# Fitting an antibody to the loops and helices of an anti-sigma factor antagonist

An aspartate sits at the end of a target loop, just before a helix begins, with a phenylalanine close by. Around it lies the site studied here, a mixture of charged, polar and hydrophobic side chains on an anti-sigma factor antagonist from Micromonosporaceae.

Target sequence: MTLSITTSTLANGAIEVSPRGEIDVENAYEIREAVGAQLADASPVRIELNMQHVTFIDSVGISALVAAFQLAGVSGVKLVVTRPSRFAHRQLWVTGLLGLFGNPQPHEEAVTTA

Starting antibody Fv: VH: QVQLQESGPGLVKPSETLSLTCTVSGFSDDEINIHWVRQAPGKGLEWLGVILSPGLTTYNTPFTSRLTISVDTSKNQFSLKLSSVTAADTAVYYCARDERGALDHWGQGTLVTVSS VL: EIVLTQSPDFQSVTPKEKVTITCRASQSVRKNLHWYQQKPDQSPKLLIKHASTLQSGIPSRFSGSGSGTDFTLTINSLEAEDAATYYCQQNYNIQLTFGQGTKLEIK

A model of the two together, with the target as the first chain:
């Protein structure tokens, strides 16, 4: 169970951080580190955390997202979640923190229903 | 040597606000997540909520309208306020540190009795 | 809400015997399940974290197993000091829940 994180600069000047896989106790710190690196190396207008490929996140992962949000806030940078997978959206919803992360709508890839 | 200590009045009148403090020492980590858990006499453990460093909170759903958890980071003091209490709120109240999803350090607990 | 149901609620046990306590979750919690011991008039103490990892300072007679919905706490050779109430707890999401508890008494 691995986590990979990619980062890109969007046309609007935001930095997109895109974790893929499962966020758990073994790797949750990587989210905060990735956001911190962008804050140190760039002057992003905001950080967008694209969670469409997140298949699992637990309380440790949620705590890491909050830490990343607050780290960005120290630098005056807003962090929002974009395109959360249905699972990630549900996990954010149960925390009461959707508003903190910009009230993202769940992302559904083109799902072929039977 | 991490230590947590709950304090506050042991007796609260019905309809009033229960107010407790958890003092935390021995931590070197700036990211401290503190949970509040209570236990009615002879009953099990009930999770109340958590404060995520440096001050974002989430509460157990039944308590969202009555519960406030806060922190004074300059003193490493965490506070719990539960409004409009009834006899059902009589319990031992604990604060506990979250370490990677498990509660690895607990205070000794403080009994709060709600009575006229 | 993720409900954790422990079994049994109560067990009277003999020293040196193997004791097994179960915790069943209402949905999969993967390995996000922890066990606590609470002796009378004391705070809970963490025994097992992440289903099977023994907490530092806890005797090796305690062990945990399971994943998903079914979890087991085992005491391989019960000692008199193990008379206590045991709780499971999940952190699959931030809304933590505890099992109802299992009380062990010495016969």
């Amino acid at each position: 169970m691995t986590l990979s994180i990619t980062t890109s600069t969007l046309a609007n000047g935001a930095i997109e951080v895109s974790p893929r896989g499962e966020i758990d106790v073994e790797n949750a710190y990587e989210i905060r580190e990735a956001v911190g690196a962008q804050l140190a190396d760039a002057s992003p207008v905001r950080i967008e955390l694209n969670m469409q490929h997140v298949t699992f996140i637990d309380s440790v992962g949620i705590s890491a997202l909050v830490a990343a949000f607050q780290l960005a806030g120290v630098s005056g940078v807003k962090l929002v979640v974009t395109r959360p997978s249905r699972f990630a959206h549900r996990q954010l919803w149960v925390t009461g923190l959707l508003g903190l992360f910009g009230n993202p709508q769940p992302h559904e890839e083109a799902v072929t229903t039977a | 040597q991490v230590q947590l200590q709950e304090s506050g009045p042991g007796l609260v009148k019905p309809s009033e606000t229960l107010s407790l403090t958890c003092t935390v020492s021995g931590f070197s980590d700036d990211e401290i997540n503190i949970h509040w858990v209570r236990q009615a006499p002879g009953k099990g453990l009930e999770w109340l909520g958590v404060i995520l460093s440096p001050g974002l909170t989430t509460y157990n759903t039944p308590f969202t309208s009555r519960l406030t958890i806060s922190v004074d980071t300059s003193k490493n003091q965490f506070s719990l306020k539960l409004s409009s209490v009834t006899a059902a709120d009589t319990a031992v109240y604990y604060c506990a540190r979250d370490e990677r999803g498990a509660l690895d350090h607990w205070g000794q607990g403080t009994l709060v009795t709600v009575s006229s | 809400e993720i409900v954790l149901t422990q079994s049994p609620d109560f067990q009277s046990v003999t020293p040196k015997e193997k004791v097994t306590i179960t915790c069943r979750a209402s949905q999969s919690v993967r390995k996000n399940l922890h066990w606590y011991q609470q002796k009378p008039d004391q705070s809970p103490k963490l025994l097992i974290k992440h289903a099977s990892t023994l907490q530092s300072g806890i005797p090796s007679r305690f062990s945990g197993s399971g994943s998903g919905t079914d979890f087991t706490l085992t005491i391989n050779s019960l000692e008199a000091e193990d008379a206590a109430t045991y709780y499971c707890q999940q952190n699959y999401n931030i809304q933590l829940t505890f099992g109802q508890g299992t009380k062990l008494e010495i016969k």

All structures and changes in binding were computed, and none was measured. Residues are numbered sequentially along each chain. Each variant was compared with the parent sequence, meaning the best design up to that point.

## Heavy-chain loops and CDR-L1

The first variant carried heavy-chain R100F in CDR-H3, where the arginine rested against target V25. Relative to the parent sequence, it was predicted to bind about the same, and it was not kept. The phenylalanine touched V25 and also reached target V60, so extra hydrophobic contact here apparently brought little net benefit.

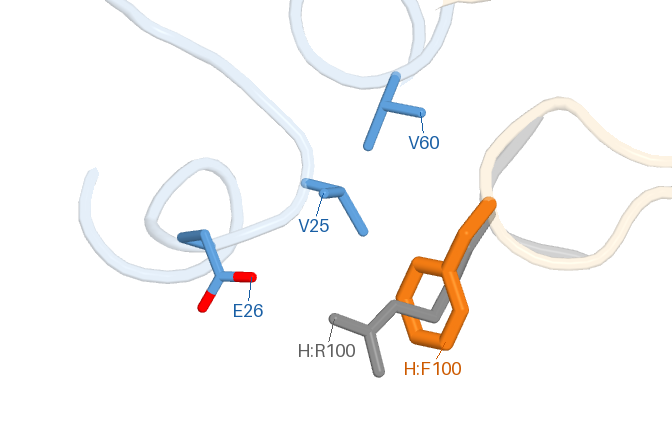
Heavy-chain R100F, with the old side chain in gray, the new one in orange, and target V25, E26 and V60 in blue. Dashes in these pictures mark polar contacts in a single prediction; a bond that most other predictions lack is treated as absent in the text.

Heavy-chain L56N was paired with light-chain N32Y. The leucine, in CDR-H2, lay against target V66, Q70 and L100, while the asparagine, in CDR-L1, hydrogen-bonded to the loop aspartate, target D58. Predicted binding suffered badly, and the variant could not be placed reliably on the target. Either a polar group on a largely hydrophobic patch or a bulky ring beside D58 could have been responsible.

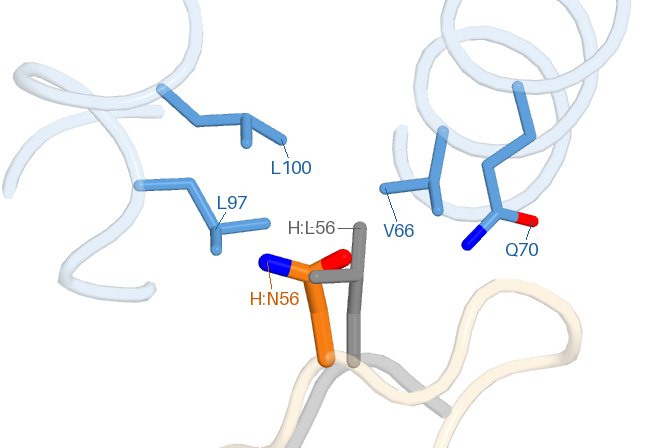
Heavy-chain L56N, overlaid on the parent pose near target V66, Q70, L97 and L100.

Light-chain N32K changed only the hydrogen-bond partner of target D58. The modelling suggested that it greatly hindered recognition, and no dependable complex emerged. Lysine might seem a natural match for aspartate, but its longer side chain probably could not reproduce the geometry of the short amide.

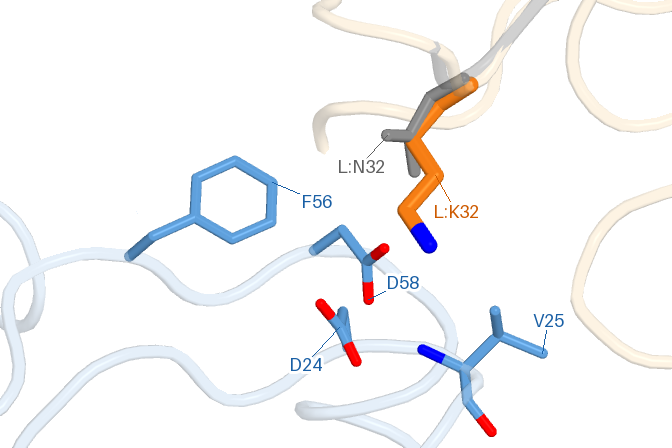
Light-chain N32K, overlaid on the parent pose near target D24, V25, F56 and D58.

Another variant shortened two side chains: heavy-chain L52V, where the CDR-H2 leucine touched target V66, and light-chain N32S, opposite target D58. Once both were introduced, the antibody became a much weaker predicted binder, with an uncertain position on the target. Each new residue may have fallen short of its partner, though their effects could not be separated.

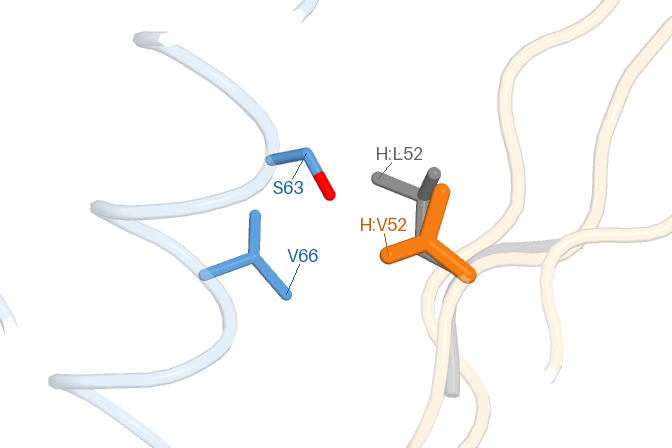
Heavy-chain L52V, overlaid on the parent pose near target S63 and V66.

Light-chain N32L replaced the asparagine facing target D58 with a nonpolar residue of similar size. With it introduced, computed affinity fell sharply, leaving no trustworthy contacts to inspect. A leucine side chain cannot donate a hydrogen bond, which suggested that this position needed polarity as well as the appropriate length.

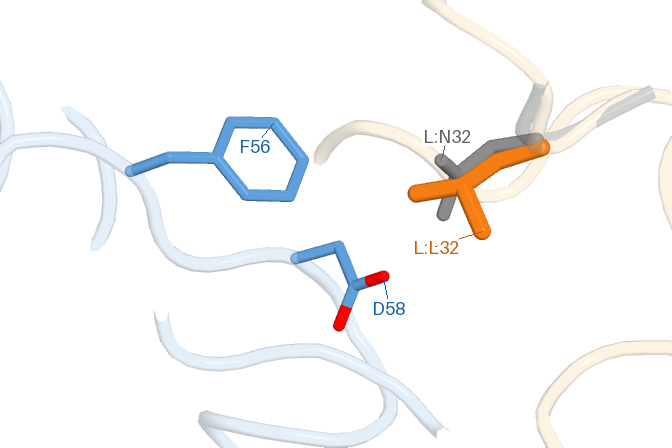
Light-chain N32L, overlaid on the parent pose near target F56 and D58.

## CDR-L3 against the helices

Light-chain I94A trimmed an isoleucine that nestled against target S59 and T95. Compared with the parent sequence, still the starting design, it was expected to bind far worse. The binding mode was unresolved, but alanine plausibly left a gap where the branched side chain had bridged two helices.

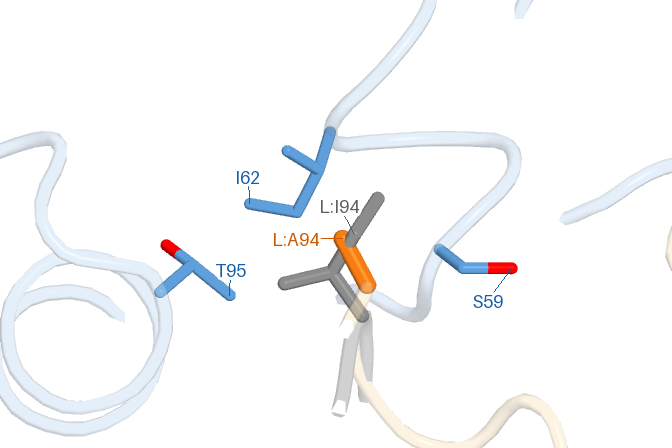
Light-chain I94A beside target S59, I62 and T95.

Light-chain I94W instead enlarged the residue lying against target S59 and T95. Modelled binding suffered severely, again without a reliable structure. The rigid indole was probably too large, and together with the alanine result this pointed to a space suited to a medium-sized side chain.

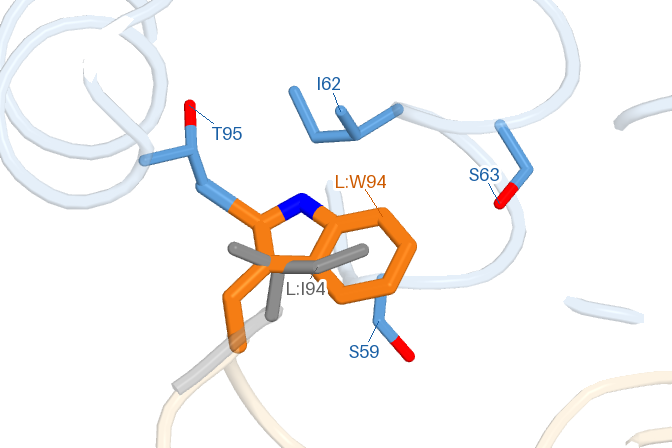
Light-chain I94W beside target S59, I62, S63 and T95.

## Arginines facing the target loops

Heavy-chain R100Q and light-chain R30G removed two arginines together. The former touched target V25, while the latter, in CDR-L1, formed a salt bridge with target E22 and leaned on target F56. The prediction was that the pair strongly hindered recognition, and it gave no clear bound arrangement. Loss of the salt bridge was a plausible cause, although this variant could not assign the effect to either substitution.

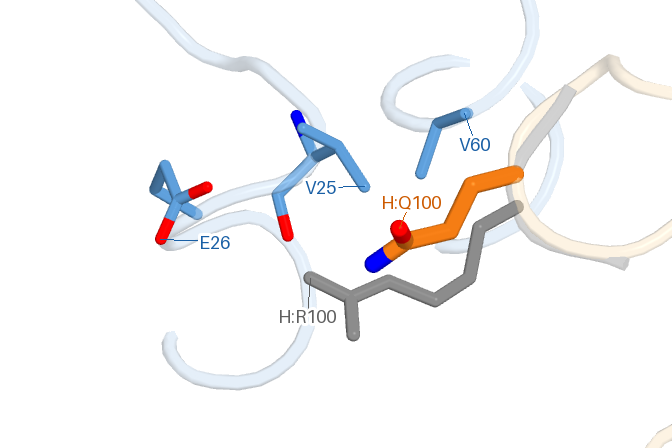
Heavy-chain R100Q, overlaid on the parent pose near target V25, E26 and V60.

Light-chain R30S altered only the arginine that met target E22 and F56. Once serine was in place, the antibody was predicted to be a far weaker binder and had no well-defined pose. Arginine probably did two jobs here, pairing with the carboxylate and covering the aromatic ring, and a small neutral residue could do neither.

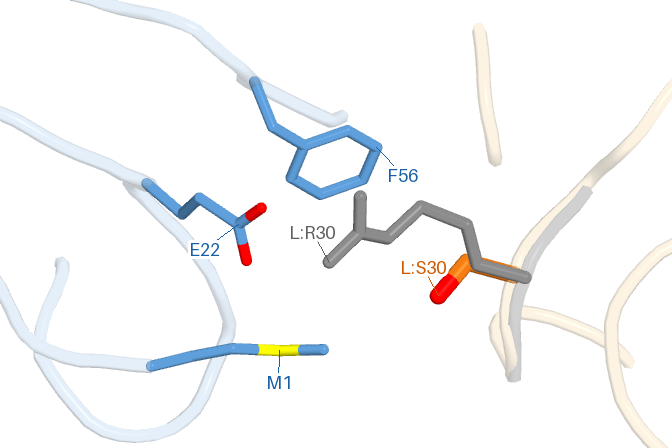
Light-chain R30S, overlaid on the parent pose near target M1, E22 and F56.

## CDR-H2 along the helical face

Heavy-chain L52F put an aromatic ring where leucine had touched target V66. With this substitution, predicted affinity rose substantially, and the variant became the parent sequence. The phenylalanine covered target S63 as well as V66. Elsewhere, heavy-chain L56 gained contact with target F69, and light-chain Q95 formed a hydrogen bond to the backbone of target V94. The broader side chain may have filled spare room along the helix and helped both chains settle against the target.

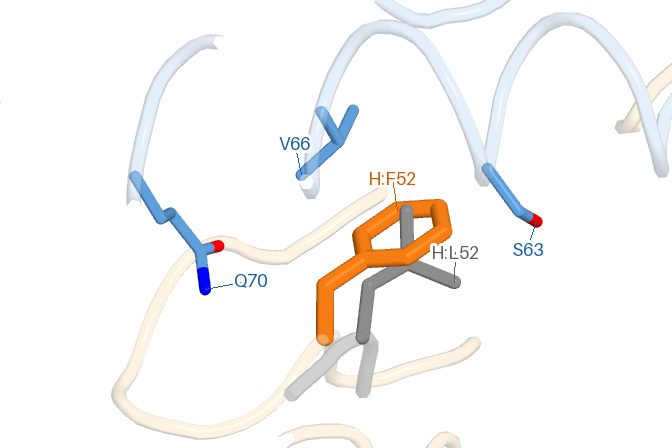
Heavy-chain L52F beside target S63, V66 and Q70.

In the same loop, heavy-chain P54G removed a proline that rested on target Q70. Relative to the new parent sequence, it was predicted to bind better, and it was carried forward along with heavy-chain F52. The glycine backbone hydrogen-bonded to Q70. Proline restricts backbone angles and lacks an amide hydrogen, so glycine probably freed the loop to make this polar contact.

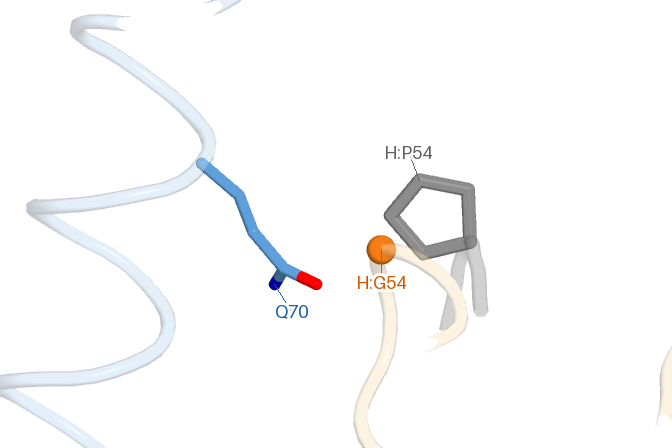
Heavy-chain P54G beside target Q70.

## CDR-H3 and its light-chain neighbours

Heavy-chain R100E was combined with light-chain N32Y, changing the residues that met target V25 and D58, respectively. Computed binding suffered heavily, and the complex could not be modelled with confidence. Neither substitution was isolated, but every variant that replaced this asparagine had fared badly, making the tyrosine the likelier cause.

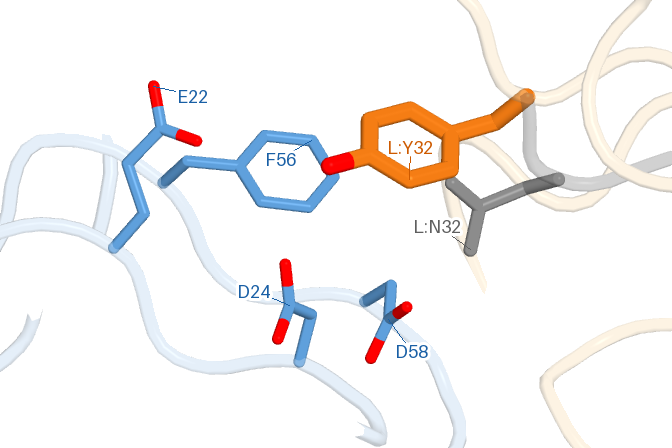
Light-chain N32Y beside target E22, D24, F56 and D58.

Heavy-chain G101L added a side chain to a CDR-H3 position that only grazed target S59 and V60. The model suggested that it greatly hindered recognition and offered no convincing placement. Sparse contact need not mean an empty pocket: glycine may have allowed a close approach or a backbone turn that leucine could not accommodate.

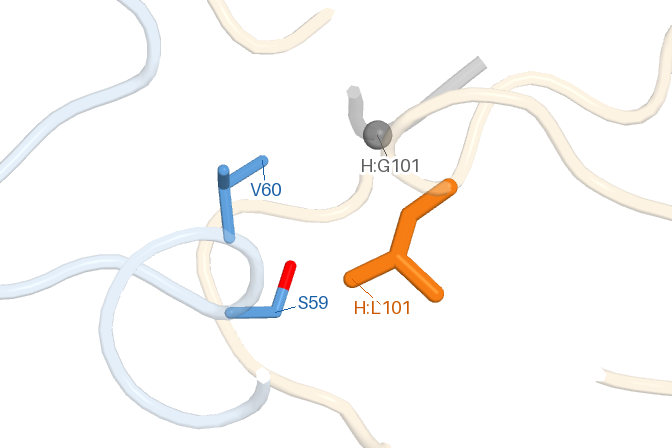
Heavy-chain G101L beside target S59 and V60.

Heavy-chain R100E was then paired with light-chain V29I. The arginine lay against target V25, whereas the CDR-L1 valine had no persistent contact with the target. Once both were introduced, the antibody became a tighter predicted binder, and the pair joined the parent sequence.

The glutamate still touched V25, and the isoleucine made no lasting target contact, so the contacts did not explain the gain and neither substitution could be credited alone. That glutamate was tolerated here did strengthen the case against light-chain N32Y in the earlier pairing.

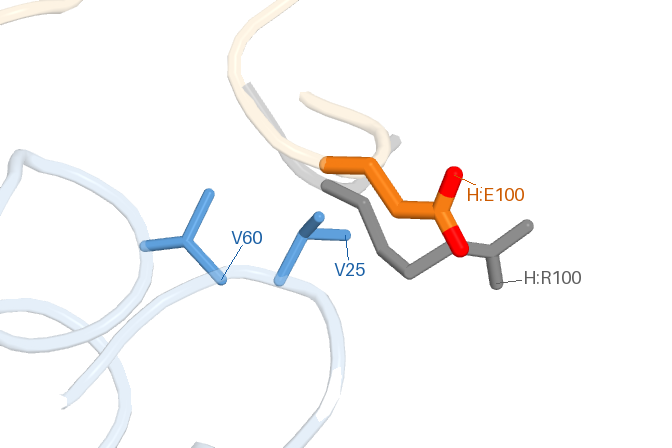
Heavy-chain R100E beside target V25 and V60.

## Salt bridges and hydrophobic patches

Heavy-chain E31D shortened the CDR-H1 glutamate that lay along target R32 and formed a salt bridge with it. With aspartate introduced, modelled affinity held roughly steady, and the parent sequence was retained. The salt bridge survived although the packing was lost, suggesting that the flexible arginine could reach either acid.

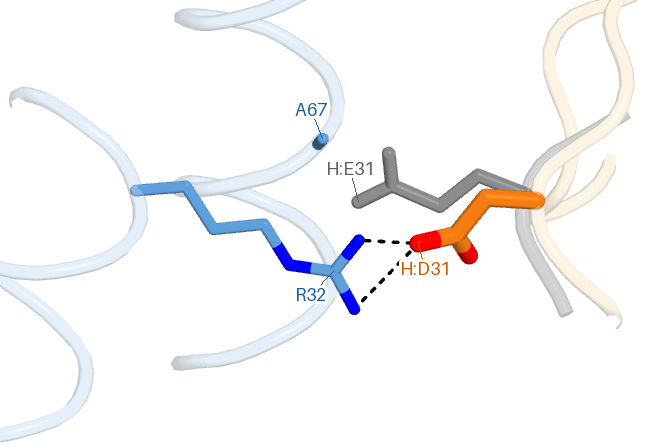
Heavy-chain E31D beside target R32 and A67.

Light-chain R30V came together with light-chain Y92E. The arginine engaged target E22 and F56, while the CDR-L3 tyrosine pressed against target F56 and F87 and hydrogen-bonded through its backbone to target Q91. Against the parent sequence, this variant was predicted to bind far worse, and its contacts could not be established. The pair probably uncovered the aromatic patch and broke the salt bridge, though each substitution's share remained unknown.

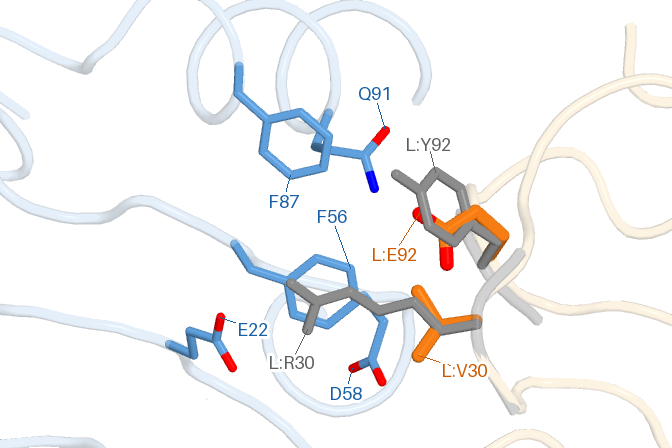
Light-chain Y92E and R30V, overlaid on the parent pose near target E22, F56, D58, F87 and Q91.

Heavy-chain L56E was tried with light-chain R30Y. The leucine now touched target V66, F69, Q70 and L100, and the arginine still met target E22 and F56. Expected binding suffered greatly, with no credible bound structure. Burying a carboxylate on a hydrophobic surface is usually costly, and tyrosine cannot supply arginine's positive charge, so either change or both may have caused the loss.

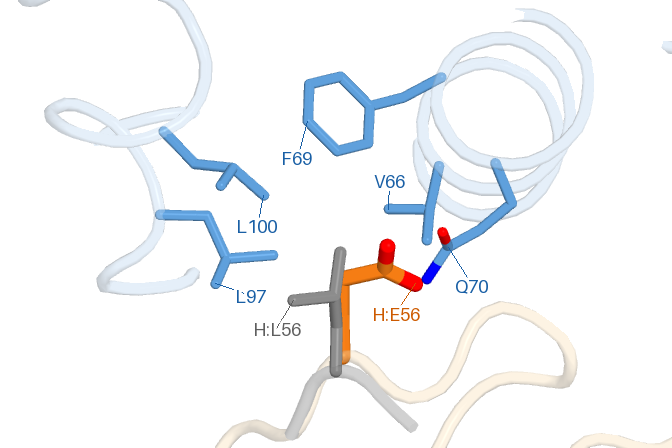
Heavy-chain L56E, overlaid on the parent pose near target V66, F69, Q70, L97 and L100.

## The interface as a whole

The best design overall carried heavy-chain L52F, P54G and R100E together with light-chain V29I. It was predicted to bind far better than the starting antibody, and its interface was modelled with confidence.

Final sequence: VH: QVQLQESGPGLVKPSETLSLTCTVSGFSDDEINIHWVRQAPGKGLEWLGVIFSGGLTTYNTPFTSRLTISVDTSKNQFSLKLSSVTAADTAVYYCARDEEGALDHWGQGTLVTVSS VL: EIVLTQSPDFQSVTPKEKVTITCRASQSIRKNLHWYQQKPDQSPKLLIKHASTLQSGIPSRFSGSGSGTDFTLTINSLEAEDAATYYCQQNYNIQLTFGQGTKLEIK

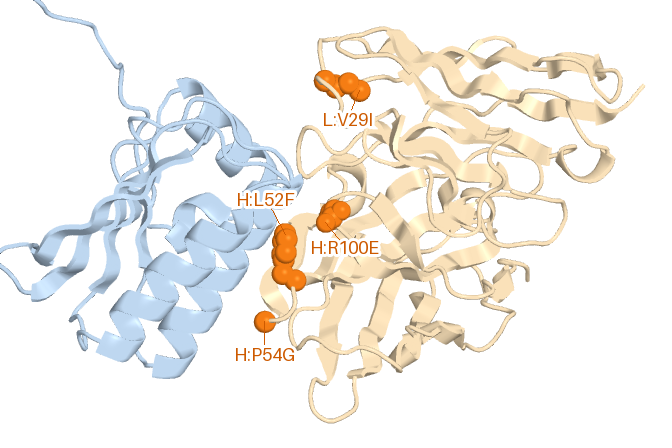
The whole final complex, with the target in pale blue, the antibody in pale orange, and side chains that differ from the start as orange spheres.

On the target's helical face, the predictions favor hydrophobic side chains of well-matched size: phenylalanine at heavy-chain 52 over target S63 and V66, and isoleucine at light-chain 94 against target S59, V94 and T95. They also favor glycine at heavy-chain 54, whose backbone can bond to target Q70. Heavy-chain L56 and light-chain Y92 cover hydrophobic patches and appear worth keeping, although neither was changed alone.

At the target's acidic loops, the predictions favor specific partners: asparagine at light-chain 32 for target D58, and arginine at light-chain 30 for target E22 and F56. There is more latitude at heavy-chain 31, where either acid pairs with target R32, and at heavy-chain 100, where quite different side chains rest on target V25. The preferred combination there is glutamate alongside light-chain I29.

The models argue against replacing light-chain R30 or N32, making light-chain 94 much smaller or larger, and adding bulk at heavy-chain G101. More tentatively, they favor keeping polar and charged side chains off the patch around target V66, F69 and L100.